# Antibody substitutions against a bacterial DUF503 protein

A tyrosine is the only aromatic residue in this site on a bacterial DUF503 domain-containing protein. The rest of the site, built mostly from strands, mixes charged, polar and aliphatic side chains. The binder is an antibody Fv.

Target sequence: MVIGALRIELYIDGNRSLKGKRQMLRSVIQRVKSRFGNVSISEVDSQDLWQRATIGVSFVSNDAPYVNSVLDQVSGFIESMGIVQIVSRDLEIIHF

Starting design: VH: QVQLVQSGAEVKKPGASVKVSCKAFGYTFTSYRIHWVRQAPGQGLEWVGWINPNSGRTNYAQKFQGRVTMTRDTSISTAYMELSRLRSDDTAVYYCARNERRFNIFDIWGQGTMVTVSS VL: DIQMTQSPSSVSASVGDRVTIACRASESISMALNWYQQRPGKAPQLLIYALNFLHSGVPSRFSGSGSGTDFTLTINSLQPEDFATYYCQQTYSRSWTFGGGTKLEIK

Folding the sequences together gives this model.
């Protein structure tokens, strides 16, 4: 069994409120869940920052290359939305 | 002071192994990954891999997979990198660096350990 | 792996000059780009992280810019202590890779 754990730091250019940030993050998270039915995604840090967000994504399978591929596709999908920028990314593959 | 202190220079023959140590001071060792980066004489920086000192989990650059082993001893706040089946092109300065994960930066570097592989 | 290409490999400039150093990624890395300075005989030191944020204690004459695949480090009003080699690094993929370096020589 393999688990992919992906931490993504986002920059939200031009956002001026925590309310605006939360609305945008909800949209990002819901669209990821709609496109990738088997991933878990949530905001995991930086809740008090207006222009930054930290999200966690996980995916479980029996094939490490496949887990890596799915989480790369999640990252690409987030970038393609054009409303946030990825400032750092940290993926760990965990074997059980 | 926050610092990483590495073991001294090593001279090895082709086919041998080397184990470089990296001791952490002034911070919680298990809270930060340790990365290893090497630099051959007159060349650029090459990422070797990382260890998470808390879990012992590792990630190696594909080039080193099967030849490198990274370990740690949390009781003495020390990380280790062992490189086996040494070749002359493994001659380099080997650095350890602390990874601050929020921005994936190497904010603290060891002084480097020269490893010379000579026939 | 994401390949990082730096240019030029070396540059000579005078104190007070403006110098630019280019870094290109083989695929988009968004803003996940860091810059390091390495003085002769020393370990590298962080200059800039996440494209354009200055690390603590770095003089404001250093700046980063770019987008996606094309990135630039700029040094305004070059000082004698800026004699060093500069490396870009991507942290977007699992295999963190450096550019080949740019050696800055002060006339």

All structures and changes in binding described here are computed, and none is measured. Numbering runs sequentially along each chain. Binder residues are marked VH or VL, and unmarked residues belong to the target. Each step is compared with the parent, the best design so far.

## Step 1: VH N104->R

What happens when arginine replaces this CDR-H3 asparagine?

Result: The modelled interface deteriorates, and the parent stays. The asparagine rests against S88 and hydrogen-bonds to the backbone of R89. The arginine cannot be placed reliably, so it is only an inference that it is too long to sit beside this strand.

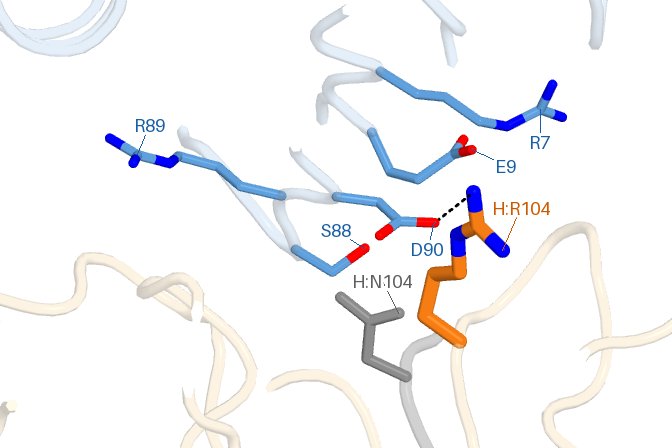
VH N104->R near target S88, R89 and D90, with the old side chain gray, the new one orange and target residues blue. Here and below, any dashes link polar atoms that lie close in one sampled model; the text counts only contacts that most of the models share.

## Step 2: VH F103->R

How does arginine fare in place of the neighbouring phenylalanine?

Result: The modelled interface is about the same, and the substitution is not kept. The ring lies against R52, whereas arginine only grazes S88. This suggests that the ring's contact contributes little.

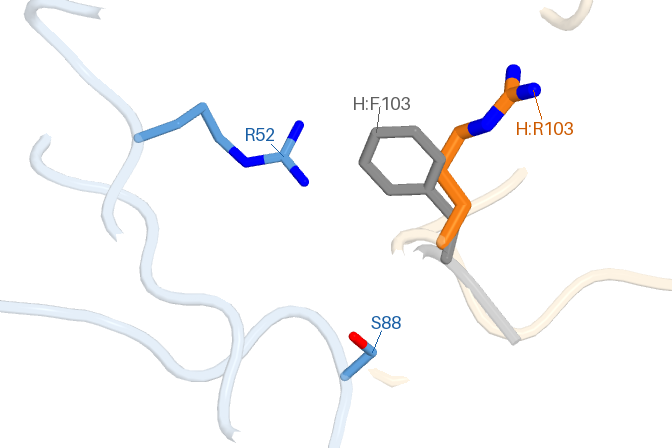
VH F103->R with target R52 and S88.

## Step 3: VL S30->K

What follows when this CDR-L1 serine becomes lysine?

Result: With lysine, the modelled interface deteriorates, so serine remains. Serine sits against I86 and hydrogen-bonds to its backbone. The lysine's position is uncertain, but a long side chain plausibly cannot reproduce such a close polar contact.

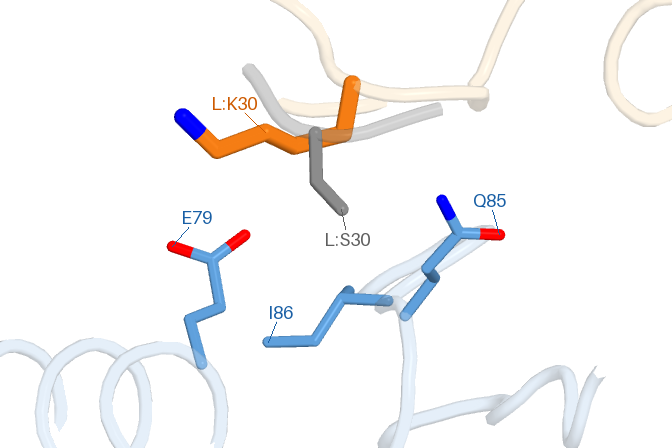
VL S30->K with target E79, Q85 and I86.

## Step 4: VH N104->S

What does a shorter polar residue do at this CDR-H3 position?

Result: Little changes in the modelled interface, and the parent stays. Serine hydrogen-bonds to S88, replacing asparagine's bond to the R89 backbone. Nearby, VH R102 gains a salt bridge with D48 and loses its backbone hydrogen bond to S88. Taken with step 1, this suggests a preference for compact polar side chains.

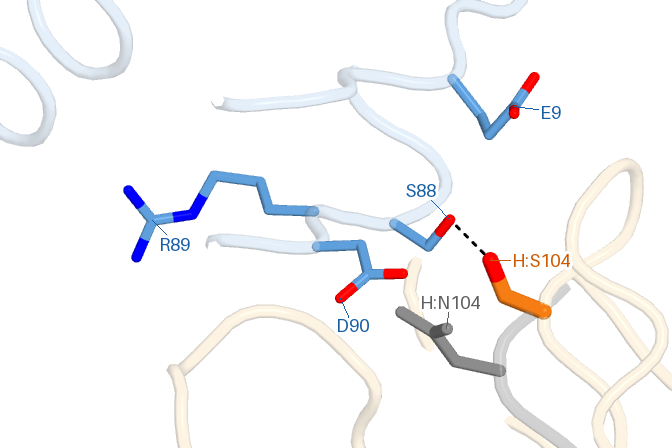
VH N104->S with target S88, R89 and D90.

## Step 5: VL Y92->F

What is the effect of removing this CDR-L3 tyrosine's hydroxyl?

Result: The modelled interface holds roughly steady, and tyrosine is retained. Phenylalanine still lies against I86 and R89 and keeps the backbone hydrogen bond to R89. Its contacts with E79 disappear, but VL S30 picks up a hydrogen bond to that glutamate, which may compensate.

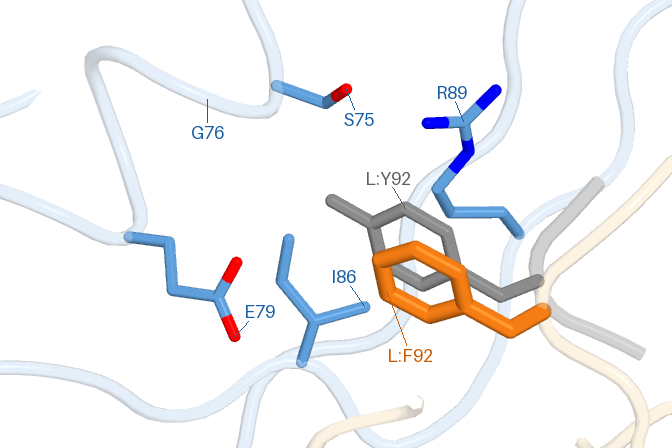
VL Y92->F with target E79, I86 and R89.

## Step 6: VL Y92->Q

How does glutamine compare with the same tyrosine?

Result: The modelled interface deteriorates sharply, and glutamine is dropped. No dependable placement emerges for it. Since phenylalanine is tolerated, the likely cause is the loss of the broad ring that covers I86 and R89.

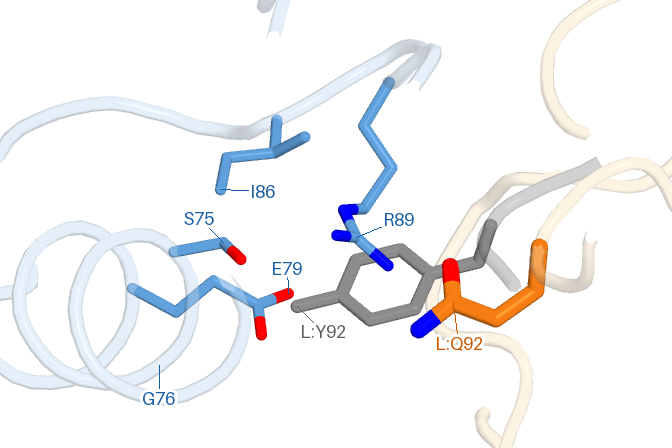
VL Y92->Q with target E79, I86 and R89.

## Step 7: VL N52->K

What happens when lysine replaces this CDR-L2 asparagine?

Result: The modelled interface improves, and this variant becomes the parent. Asparagine makes no consistent contact with the target, while lysine reaches Y11, the site's tyrosine. A long, positively charged side chain is well suited to lying along an aromatic ring, which may explain the gain.

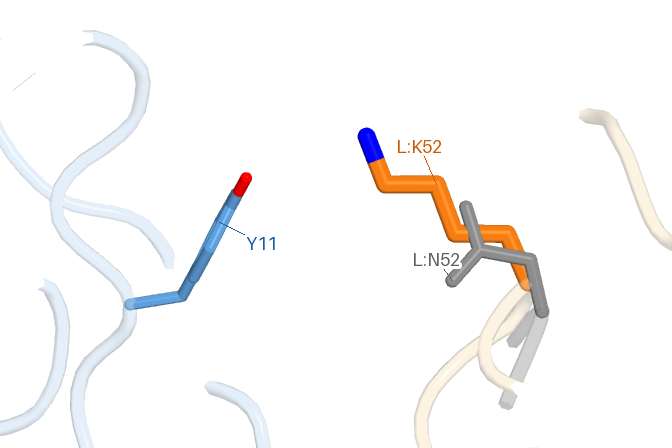
VL N52->K with target Y11.

## Step 8: VL Y92->K

What does lysine do in place of the CDR-L3 tyrosine?

Result: Here the modelled interface deteriorates, so tyrosine stays. Lysine forms a salt bridge with E79 but gives up the contacts with I86 and R89, including the backbone hydrogen bond. The charge pair apparently cannot make up for what the ring provides.

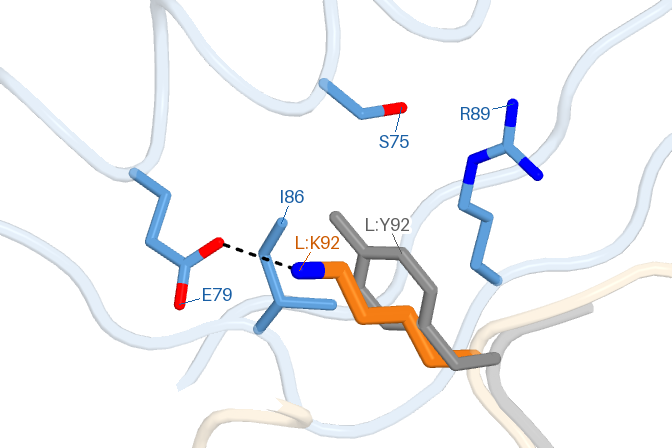
VL Y92->K with target E79, I86 and R89.

## Step 9: VH R102->K and VH F103->L

How do these adjacent CDR-H3 substitutions fare together?

Result: The modelled interface improves, and both are carried forward. In the parent, the arginine lies against E9 and makes a backbone hydrogen bond to S88. Lysine keeps both contacts, hydrogen-bonds to S46 and forms a salt bridge with D45, as the arginine does in the starting design. Leucine only brushes R52, V87 and S88, where phenylalanine rests against R52 and V87.

Elsewhere, VH R101 gains a salt bridge with E92, and VL Y92 loses its hydrogen bond to E79. Lysine's compact charged tip may fit the acidic patch better, but neither substitution is tested alone, so the credit belongs to the pair.

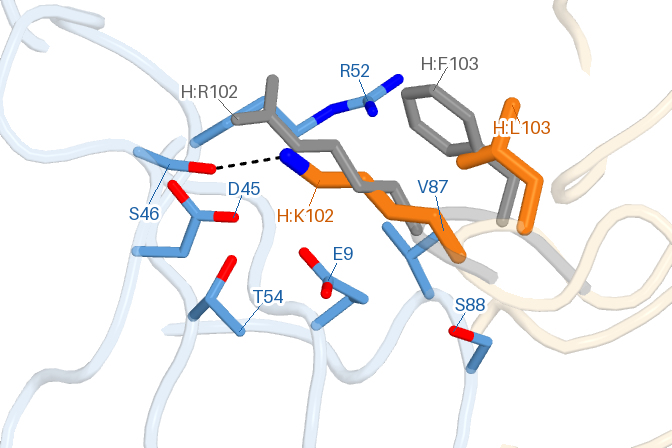
VH R102->K and VH F103->L with target E9, D45, S46, R52, V87 and S88.

## Step 10: VL A32->L and VL Y92->V

What comes of enlarging a CDR-L1 residue while shrinking one in CDR-L3?

Result: The modelled interface deteriorates, and neither substitution is kept. Leucine presses against I86, V87, S88 and R89, a stretch that alanine hardly reaches. Valine retains only a faint contact with R89, losing tyrosine's close fit and backbone hydrogen bond.

Other contacts shift too. VH R57 settles against E92, VL F53 meets V87 and VL Y49 hydrogen-bonds to R52, while VL S30 loses its hold on I86 and VH N104 its contact with S88. Harm from losing the ring would fit earlier steps, but the two effects cannot be separated.

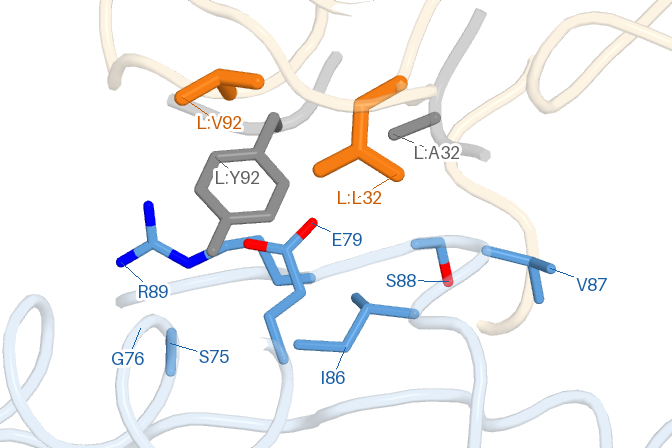
VL A32->L and VL Y92->V with target E79, I86, V87, S88 and R89.

## Step 11: VL S30->I

How does a branched hydrophobic residue compare with the CDR-L1 serine?

Result: The modelled interface deteriorates severely, leaving the parent in place. Isoleucine touches E79 and I86 but has no hydroxyl to bond to the I86 backbone. Next door, VL M31 loses both its backbone-to-backbone hydrogen bond with I86 and its contact with Y11. The salt bridge between VH R101 and E92 also goes. As with lysine, added bulk and the missing hydroxyl probably unsettle the loop.

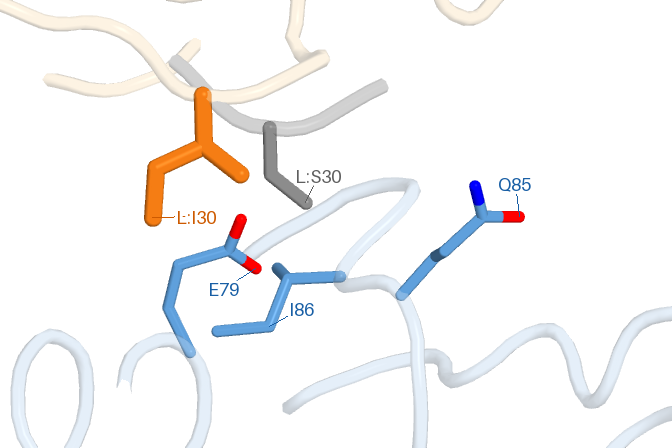
VL S30->I with target E79, Q85 and I86.

## Step 12: VH R57->H

What happens when this CDR-H2 arginine becomes histidine?

Result: The modelled interface is essentially unchanged, and arginine stays. Histidine trades the salt bridge with E92 for a hydrogen bond and leans on I94, while VL Y92 regains its hydrogen bond to E79. The gains and losses appear to balance.

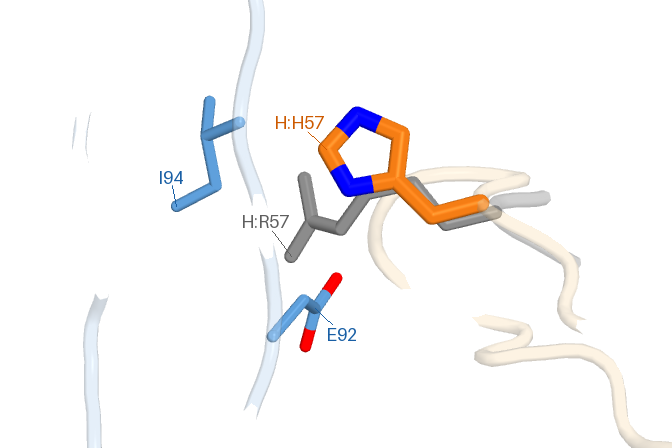
VH R57->H with target E92 and I94.

## Step 13: VL M31->N

What is the effect of exchanging this CDR-L1 methionine for asparagine?

Result: After the exchange, the modelled interface deteriorates, so methionine is retained. Asparagine preserves the backbone-to-backbone hydrogen bond with I86 and the contacts with Q85 and V87, but falls short of Y11. Methionine's length and nonpolar surface seem to matter at that ring.

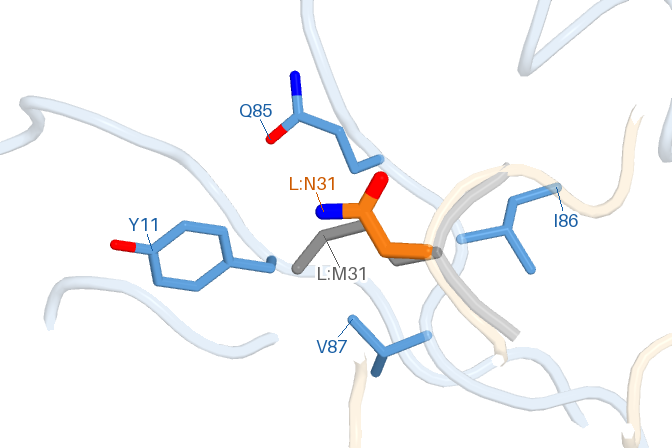
VL M31->N with target Y11, Q85, I86 and V87.

## Step 14: VL R94->Q

How does neutral glutamine fare in place of this CDR-L3 arginine?

Result: No clear change appears in the modelled interface, and the parent stays. Arginine lies across L91 and I93, while glutamine touches only L91. Both partners are hydrophobic, which may be why the charge is dispensable.

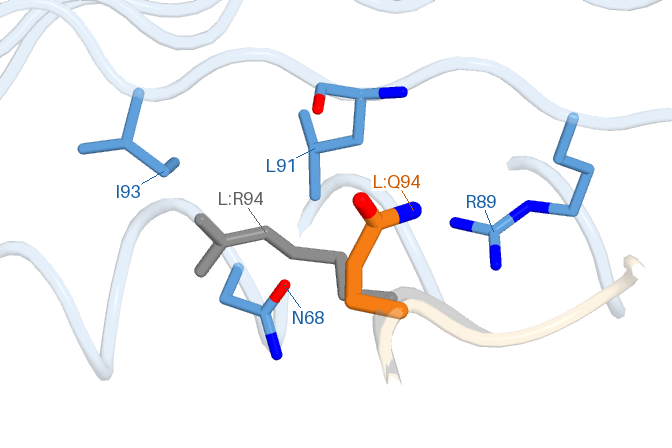
VL R94->Q with target L91 and I93.

## Step 15: VL A32->V

What follows when the CDR-L1 alanine becomes valine?

Result: The modelled interface improves, and valine joins the parent. Alanine only skims I86, V87 and S88, whereas valine sits firmly against them, probably filling spare room along the strand. VH N104 also gains a hydrogen bond to D90 and loses its contact with S88.

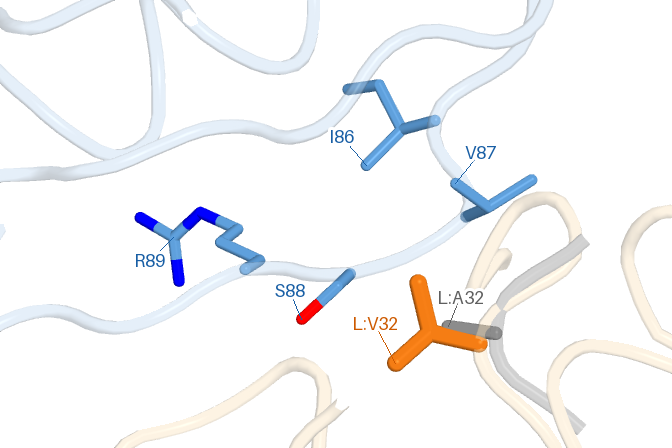
VL A32->V with target I86, V87, S88 and R89.

## Step 16: VH N52->D

What does a negative charge do at this CDR-H2 position?

Result: The modelled interface stays much as it is, and the substitution is not kept. Neither asparagine nor aspartate makes lasting contact with the target, which is consistent with the lack of effect.

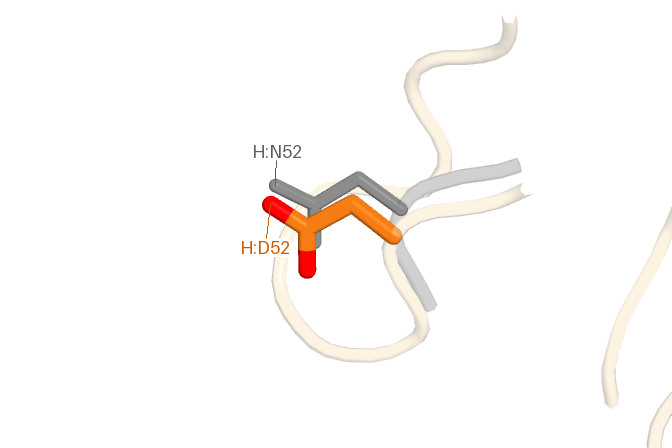
VH N52->D, with no target residue close enough to be drawn.

## The resulting design

The best design is the variant from step 15, carrying VH R102->K, VH F103->L, VL A32->V and VL N52->K. Its predicted binding is far better than that of the starting design, and its interface is modelled with confidence.

Final design: VH: QVQLVQSGAEVKKPGASVKVSCKAFGYTFTSYRIHWVRQAPGQGLEWVGWINPNSGRTNYAQKFQGRVTMTRDTSISTAYMELSRLRSDDTAVYYCARNERKLNIFDIWGQGTMVTVSS VL: DIQMTQSPSSVSASVGDRVTIACRASESISMVLNWYQQRPGKAPQLLIYALKFLHSGVPSRFSGSGSGTDFTLTINSLQPEDFATYYCQQTYSRSWTFGGGTKLEIK

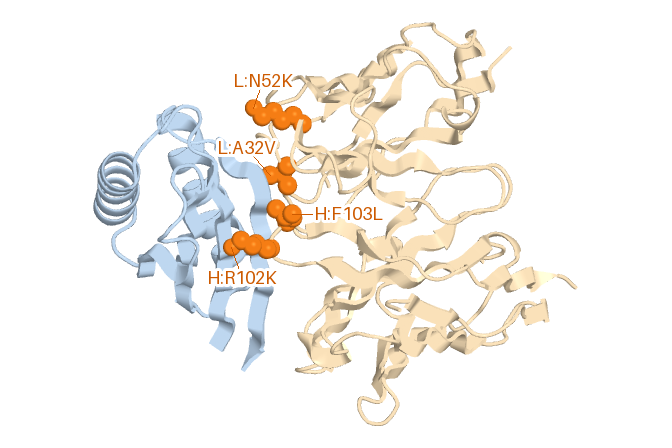
The whole final complex, with the target pale blue, the binder pale orange and side chains that differ from the start as orange spheres.

## What this target wants from a binder

The predictions favor a binder that follows the target strand from Q85 to I94, bonding to its backbone and covering its side chains. On VL, that means a small hydrogen-bonding serine at 30, a long nonpolar methionine at 31, a modest hydrophobic valine at 32 and an aromatic ring at 92. Contact with Y11 also appears useful. Lysine is favored over asparagine at VL 52, although in the final model it is VL M31 and VL F53 that lie against that tyrosine.

On VH, the models pair positive charges with the target's acids. VH R33, VH R57 and VH R101 together engage D90 and E92. VH K102, favored in combination with VH L103, forms salt bridges with E9 and D45 and hydrogen bonds with S46 and T54. A compact polar residue suits VH 104.

VH 52, VH 57, VH 103 and VL 94 each tolerate the single substitution tried. The predictions argue against bulky residues at VL 30, arginine at VH 104, a short polar residue at VL 31 and removal of the ring at VL 92, even in exchange for a salt bridge.